Antibody Fv variants against bacterial sirohydrochlorin cobaltochelatase

Target, sirohydrochlorin cobaltochelatase: MKAVILLGHGSRVPGAGKDMGNVAQILKEKYTLDMVKTCHMSRLGPHFPETLAACVSEGANEVIVIPYFLNMGLHIRLDIPEMMQAEAEKYPDIKIIYGKHLGYDDSFADIIKKELTNLLN

Starting Fv, with VH and VL each numbered sequentially: VH: EVQLVQSGAEVKKPGSSVKVSCKASGGDFSQHSISWVRQAPGQGLEWMGGIYPIFDMANYAQKFQGRVTITADESTSTAYMELSSLRSEDTAVYYCARSEIFTTLLDSWGQGTLVTVSS VL: NFMLTQPHSVSESPGKTVTISCTRSSGSITDTYVYWYQQRPGSAPTTVIYRNDKRASGVPDRFSGSIDSSSNSASLTISGLKTEDEADYYCQSKDRSHRAIVFGGGTKLTVL

Predicted starting complex, target first:
Amino acid sequence: MKAVILLGHGSRVPGAGKDMGNVAQILKEKYTLDMVKTCHMSRLGPHFPETLAACVSEGANEVIVIPYFLNMGLHIRLDIPEMMQAEAEKYPDIKIIYGKHLGYDDSFADIIKKELTNLLN
Amino acid sequence: EVQLVQSGAEVKKPGSSVKVSCKASGGDFSQHSISWVRQAPGQGLEWMGGIYPIFDMANYAQKFQGRVTITADESTSTAYMELSSLRSEDTAVYYCARSEIFTTLLDSWGQGTLVTVSS
Amino acid sequence: NFMLTQPHSVSESPGKTVTISCTRSSGSITDTYVYWYQQRPGSAPTTVIYRNDKRASGVPDRFSGSIDSSSNSASLTISGLKTEDEADYYCQSKDRSHRAIVFGGGTKLTVL
């Protein structure tokens, strides 16, 4: 079974991960994905170690990790490889695939255009 | 099935720089890291640094910090190592080696590039 | 950074058993996996043992790896020594705090 983990930065603000959770729910419901979970790098949880453990206990043998960031700062680029190496060592039979962060996409301009259209009129 | 092919041997003068290339074929370049390991004549293996191309992030051994730059070009599946301010003790064979992105096993090695630093 | 210390050389007769040690200077040998490489003259290294004790593809059963947490060391053991086993051997692990790969100093194995 394949699992998808959306990996957010994290926040000290309770509930700050709601938007990512909404995206995860849509992915699961609309695109026939078996397992979609969310977690955070730091601050308030859930964090990657417990989320990966949940995926494995629920039967995942392949896990796709997608960083839920528009931009990745230096500290995140340093921390992700180390965190994921440490966790991969606990589950040597699990294949972990890492996706590129969100980055550039024309659809982001479309999202901004909707807001801009409202403000310019 | 993965092959790492390095650029050819170089002879350099002290104080100059060298840039060695490492082209990977086979496998998914984005799901791997590339390390650079050197070996002076009659000496052991010495890790210089490595890069995660998907993060565009390199880590360096403390000894080489400030003299070595490691880069990667995903479009050509090629990694590069540049060593500056060359000295005679930098004479060595320079290897590139590949790991799957979240392991530290160097599971494939290039053929090595001899860099000779002499006046 | 921690160091990985190996004997400079070991020798033994064909058919016998040799053990090559790899001792970690600080922190625990169990913090990360240990890997073992074989290098013949003029060639790039090749993997012998991965994840402490797993043989790489094509490596004979007479090669084995182990960890001894009480001595803070890893070991490569070669039984039934053959002349073709004559090579340099390196252990390797990860220093997470410095984000660095660390090699042992290497051991020259001579088969007399």

All structures and binding outcomes here are computed predictions, not measurements.

1. VL R99W replaces a CDR-L3 arginine that lies against target Leu78 and Glu82 and forms a salt bridge with Asp79. Predicted affinity after the change is sharply reduced, so the starting design remains the template, the best design so far. The model cannot place this variant reliably, leaving no new contacts to read. A bulky, neutral ring is probably a poor substitute for a positive charge beside two acidic residues.

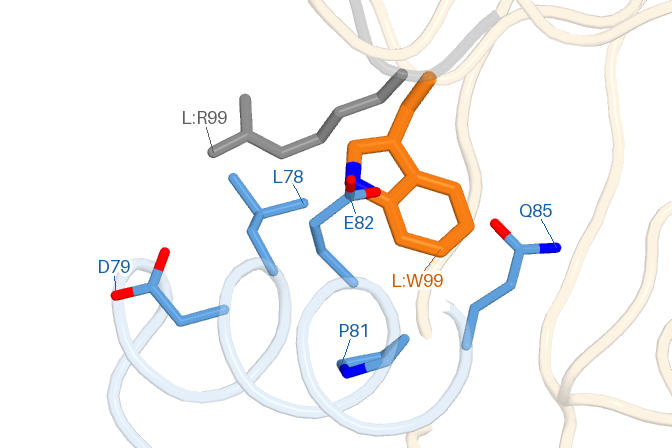
VL R99W near target Leu78, Asp79 and Glu82, with the old side chain gray, the new one orange and target residues blue. Throughout, dashed lines are the polar contacts of just the one model drawn; the text follows the consensus of the predictions, so the two can differ.

2. VH T103Y changes a CDR-H3 threonine that only grazes target Gln85. Computed affinity comes out about flat, and the template stays. The tyrosine reaches target Ala88 and hydrogen bonds to the backbone of Ile94, but these added contacts bring no clear benefit.

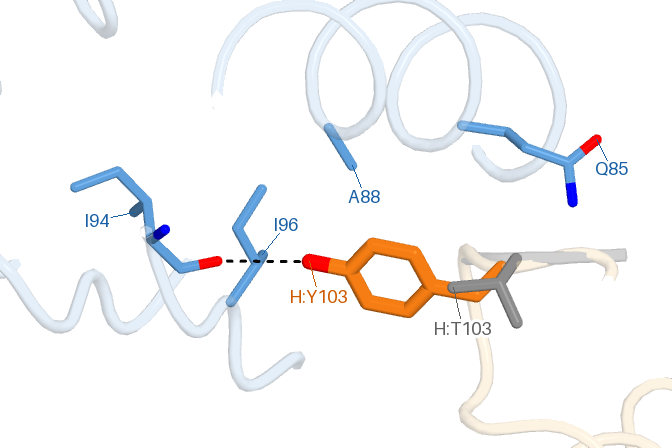
VH T103Y with target Gln85, Ala88, Ile94 and Ile96.

3. VH S30L/D56E changes a CDR-H1 serine with no stable target contact and a CDR-H2 aspartate that just brushes target Arg77. Predicted binding is higher, and this variant becomes the template. VH Leu30 rests against target Lys100, while VH Glu56 forms a salt bridge with Arg77. Longer side chains plausibly close gaps at both sites, though neither change can be credited alone.

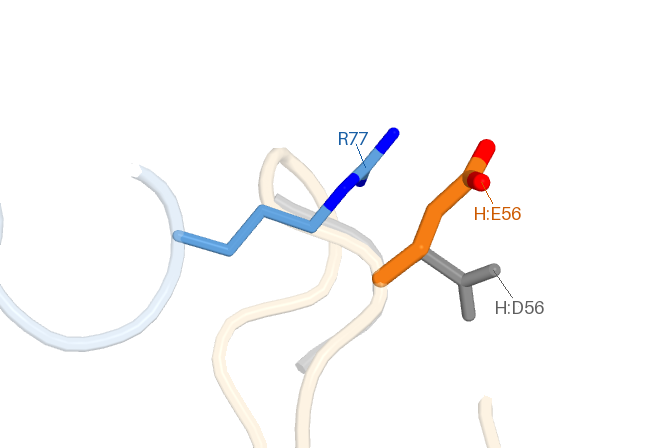
VH D56E with target Arg77.

4. VH I54V / VL R96K alters two contact residues. The CDR-H2 isoleucine covers target Tyr98, Gly99 and Lys100, and the CDR-L3 arginine touches target Ala86 and pairs with Glu89. In the modelled complex, the variant binds less favorably than the template and is dropped. Valine misses Gly99, lysine only skims target Glu82 and Glu89, and the VH Glu56 salt bridge disappears. Both changes preserve the chemistry but shorten the side chain, suggesting that reach matters at one or both sites.

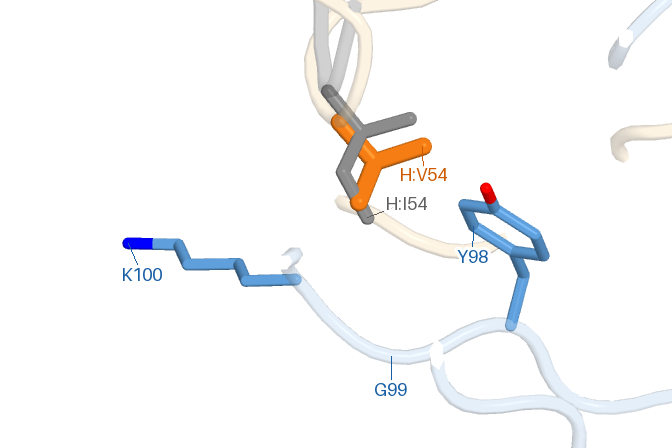
VH I54V with target Tyr98, Gly99 and Lys100.

5. VH L30F / VL D31R replaces the leucine beside target Lys100 and a CDR-L1 aspartate in marginal contact with target Glu89. Predicted affinity is diminished versus the template, which is kept. Phenylalanine still meets Lys100, and arginine gains no salt bridge with Glu89 despite its complementary charge. The contacts do not explain the decline.

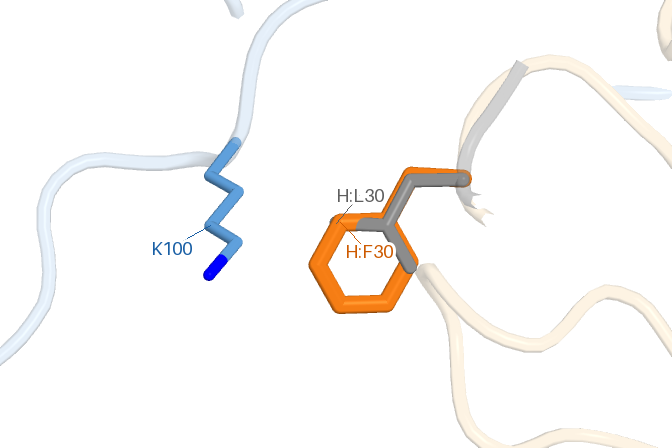
VH L30F with target Lys100.

6. VH N59V changes a CDR-H2 asparagine at the fringe of target Leu78. The variant is predicted to perform on par with the template and is not carried forward. Valine stays just as peripheral. The salt bridge between VH Glu56 and target Arg77 is lost without evident cost, so it may contribute little.

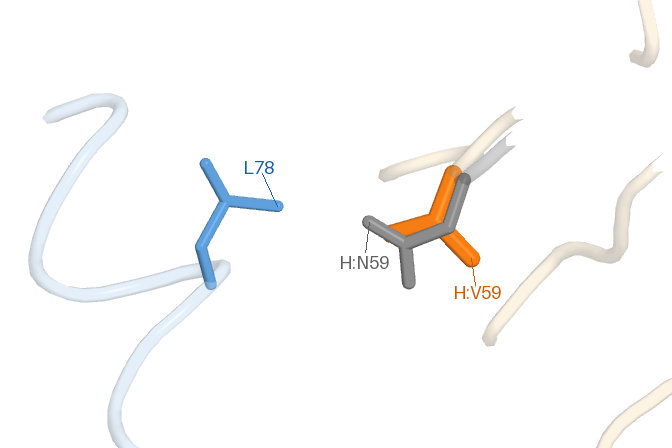
VH N59V with target Leu78.

7. VH L30Q/F102T / VL T32Y changes three loops. VH Leu30 touches target Lys100, VH Phe102 in CDR-H3 nestles among target Met84, Gln85, Ile96 and Tyr98, and VL Thr32 in CDR-L1 grazes target Glu89. Expected affinity after these changes is greatly reduced, and the template stands. No dependable pose emerges. Removing a large ring from a mostly hydrophobic patch is a likely cause, but the other changes may share the blame.

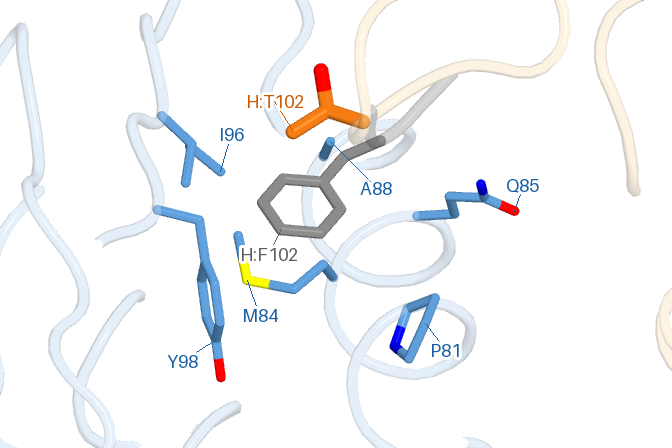
VH F102T with target Met84, Gln85, Ile96 and Tyr98.

8. VL R51I/K94R/R96L changes three basic residues. VL Arg51 in CDR-L2 contacts target Pro92 and hydrogen bonds to its backbone. In CDR-L3, Lys94 pairs with target Glu82 and hydrogen bonds to Gln85, while VL Arg96 engages target Ala86 and Glu89. Computed affinity is far down, so the variant is discarded. Its placement is too uncertain to assign contacts, but isoleucine and leucine cannot make the arginines' polar interactions, which may account for the loss.

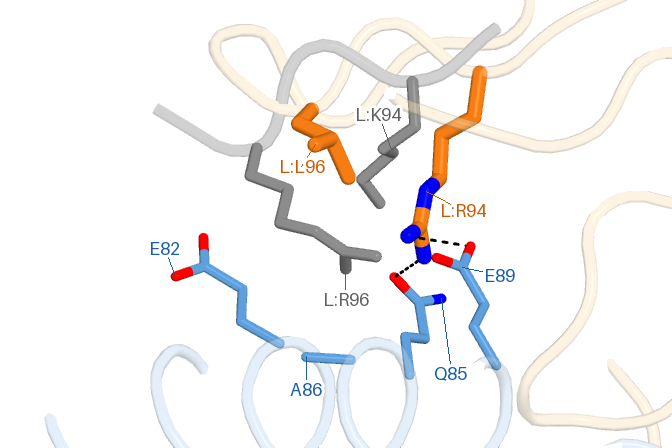
VL K94R/R96L with target Glu82, Gln85, Ala86 and Glu89.

9. VL K94N changes only the lysine that links to target Glu82 and Gln85. Predicted binding is steady, and the template keeps its lysine. Asparagine preserves the Gln85 hydrogen bond but gives up the Glu82 salt bridge, which VL Arg99 takes over. That compensation may be why the charge at VL 94 appears dispensable.

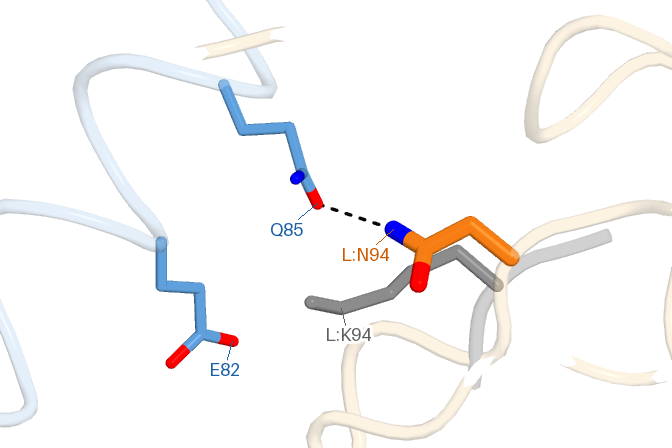
VL K94N with target Glu82 and Gln85.

10. VH I101N / VL R96N/R99L replaces a CDR-H3 isoleucine that brushes target Gln85, the arginine on target Ala86 and Glu89, and the arginine on target Leu78 and Glu82. In the model, the variant binds less favorably than the template and is set aside. VH Asn101 has no lasting contact, VL Asn96 hardly reaches Glu89, and VL Leu99 lies against Glu82 and Gln85. VL Lys94 also loses its salt bridge. Although VL Arg51 gains one with target Asp93, poorer charge pairing along the acidic helix probably outweighs it.

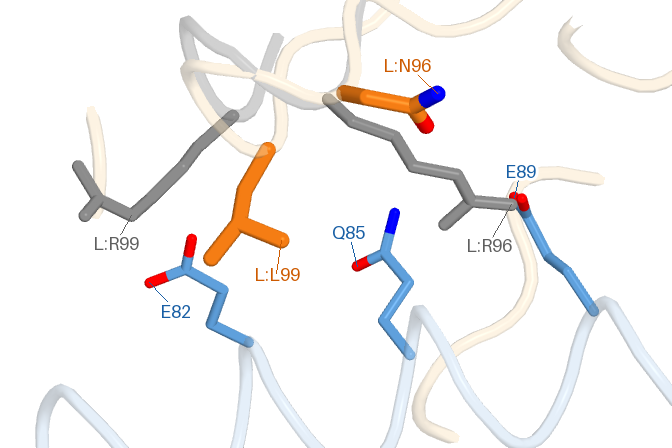
VL R96N/R99L with target Glu82, Gln85 and Glu89, the old binder superimposed on the new pose.

11. VH F55L changes a CDR-H2 phenylalanine that sits against target Met72, Ile80, Pro81 and Tyr98 and hydrogen bonds through its backbone to Arg77. Predicted affinity improves, making this the new template. Leucine keeps those contacts except Ile80, VH Phe102 now reaches target Pro81, and the VH Glu56 salt bridge drops out. A somewhat smaller, more flexible hydrophobic side chain may let the two loops settle better around Pro81.

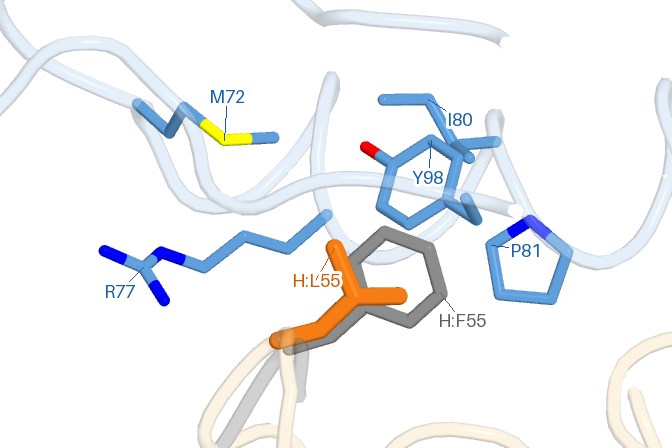
VH F55L with target Met72, Arg77, Ile80, Pro81 and Tyr98.

12. VL Y33L/R96Y changes two residues that hold target Glu89. The CDR-L1 tyrosine leans on it and hydrogen bonds to its backbone, while the arginine supplies a salt bridge. The variant is predicted to perform far worse than the template and is rejected. VL Leu33 touches Glu89 without the hydrogen bond, and VL Tyr96 lies along target Glu82, Gln85 and Ala86, with a hydrogen bond to Glu89 replacing the salt bridge. VH Phe102 also loses target Pro81 and Gln85. A looser hold on Glu89 could explain the result, despite new hydrogen bonds elsewhere.

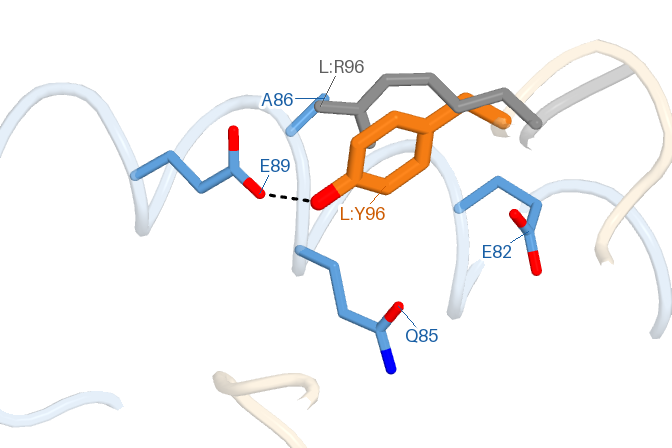
VL R96Y with target Glu82, Gln85, Ala86 and Glu89.

13. VH Y52W/L55V / VL R96Y changes a CDR-H2 tyrosine that touches target Pro81 and hydrogen bonds to Gln85, the leucine on target Met72, Pro81 and Tyr98, and the arginine paired with target Glu89. Modelled affinity after these changes is reduced, so the template holds. Tryptophan spreads across target Pro81, Glu82 and Gln85 and hydrogen bonds to Glu82, but valine contacts only target Arg77. VL Tyr96 again trades the salt bridge for a hydrogen bond. The losses at VH 55 and VL 96 plausibly outweigh the added contacts.

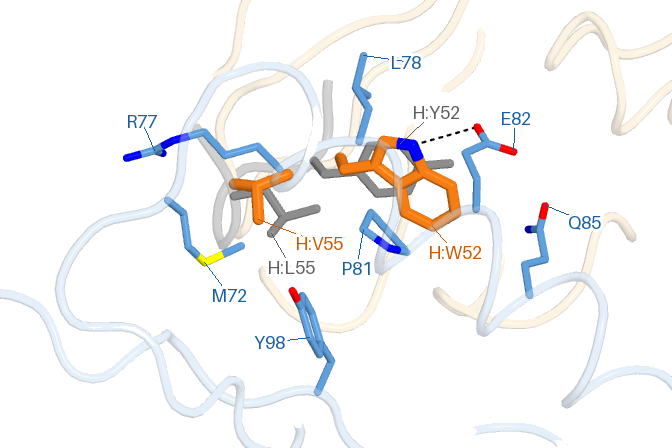
VH Y52W/L55V with target Met72, Arg77, Pro81, Glu82, Gln85 and Tyr98.

14. VH M57V/T104V / VL K94Y replaces a CDR-H2 methionine on target Arg77 and Leu78, a CDR-H3 threonine grazing target Gln85, and the lysine linked to target Glu82 and Gln85. Predicted binding is higher, and all three changes enter the template. Both valines keep their predecessors' contacts. VL Tyr94 hydrogen bonds to Glu82 and lies against it and Gln85, while VH Tyr52 loses its bond to Gln85. The new ring may cover the helix better, but its effect cannot be separated from that of the valines.

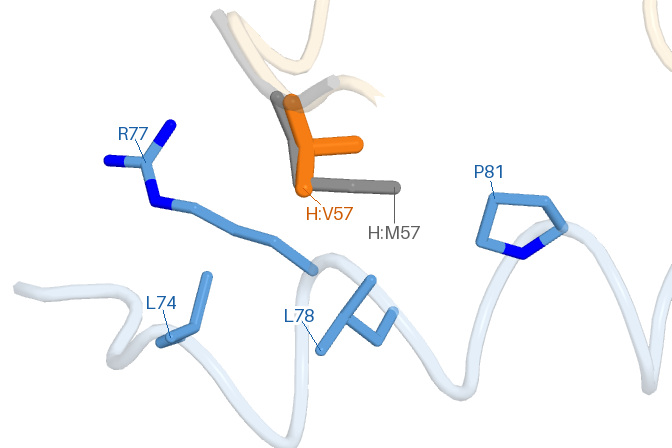
VH M57V with target Leu74, Arg77, Leu78 and Pro81.

15. VH F102I changes the CDR-H3 ring now seated against target Pro81, Met84, Gln85 and Tyr98. Computed affinity falls steeply, and the template is kept. Isoleucine retains Met84 but shifts toward target Ala88 and Ile96, and new hydrogen bonds from VH Tyr52 and Ile101 to target Gln85 do not compensate. Hydrophobicity alone seems insufficient here, probably because spanning the patch takes a broad, flat ring.

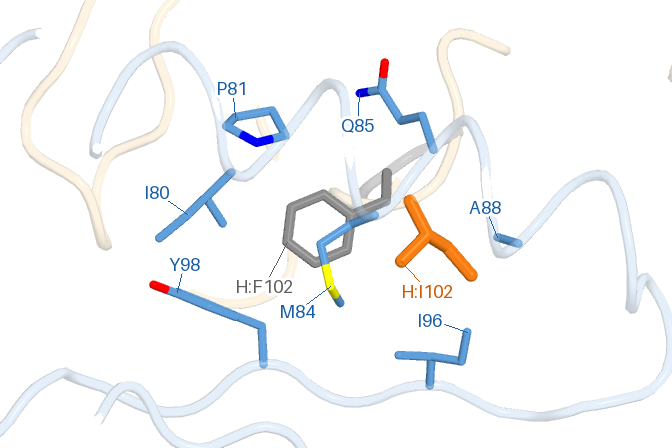
VH F102I with target Pro81, Met84, Gln85, Ala88, Ile96 and Tyr98.

The best design overall is variant 14, which carries VH S30L/F55L/D56E/M57V/T104V and VL K94Y. It is predicted to bind far better than the start, and its interface is modelled with confidence.

Final sequence: VH: EVQLVQSGAEVKKPGSSVKVSCKASGGDFLQHSISWVRQAPGQGLEWMGGIYPILEVANYAQKFQGRVTITADESTSTAYMELSSLRSEDTAVYYCARSEIFTVLLDSWGQGTLVTVSS VL: NFMLTQPHSVSESPGKTVTISCTRSSGSITDTYVYWYQQRPGSAPTTVIYRNDKRASGVPDRFSGSIDSSSNSASLTISGLKTEDEADYYCQSYDRSHRAIVFGGGTKLTVL

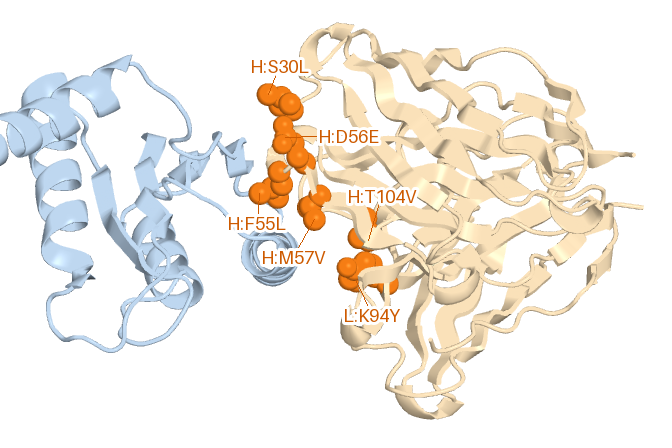
The final complex, with the target pale blue, the binder pale orange and side chains that differ from the start as orange spheres.

The predictions favor closely fitted hydrophobic side chains from VH around target Pro81, Met84 and Tyr98. Single changes support phenylalanine over isoleucine at VH 102 and leucine over phenylalanine at VH 55. VH Tyr52, Ile54 and Val57 extend this surface, while VH Gln31 hydrogen bonds to the backbone of target Tyr98 and VH Glu74 pairs with target Lys100. VH Leu30 and Glu56 are favored as a pair, although neither is a steady contact in the final model.

From VL, the predictions favor long polar side chains along the acidic helix: Arg99 for target Asp79, Arg96 and Tyr33 for target Glu89, and a hydrogen-bonding residue at position 94, which need not be charged and is tyrosine in the best design.

They argue against removing the VH 102 ring or putting tryptophan at VL 99. Shrinking VH 54 or 55 to valine and replacing VL Arg96 or Tyr33 also look unfavorable, though that evidence comes only from combined changes. Extra contacts alone, as with VH Tyr103, do not ensure better predicted binding.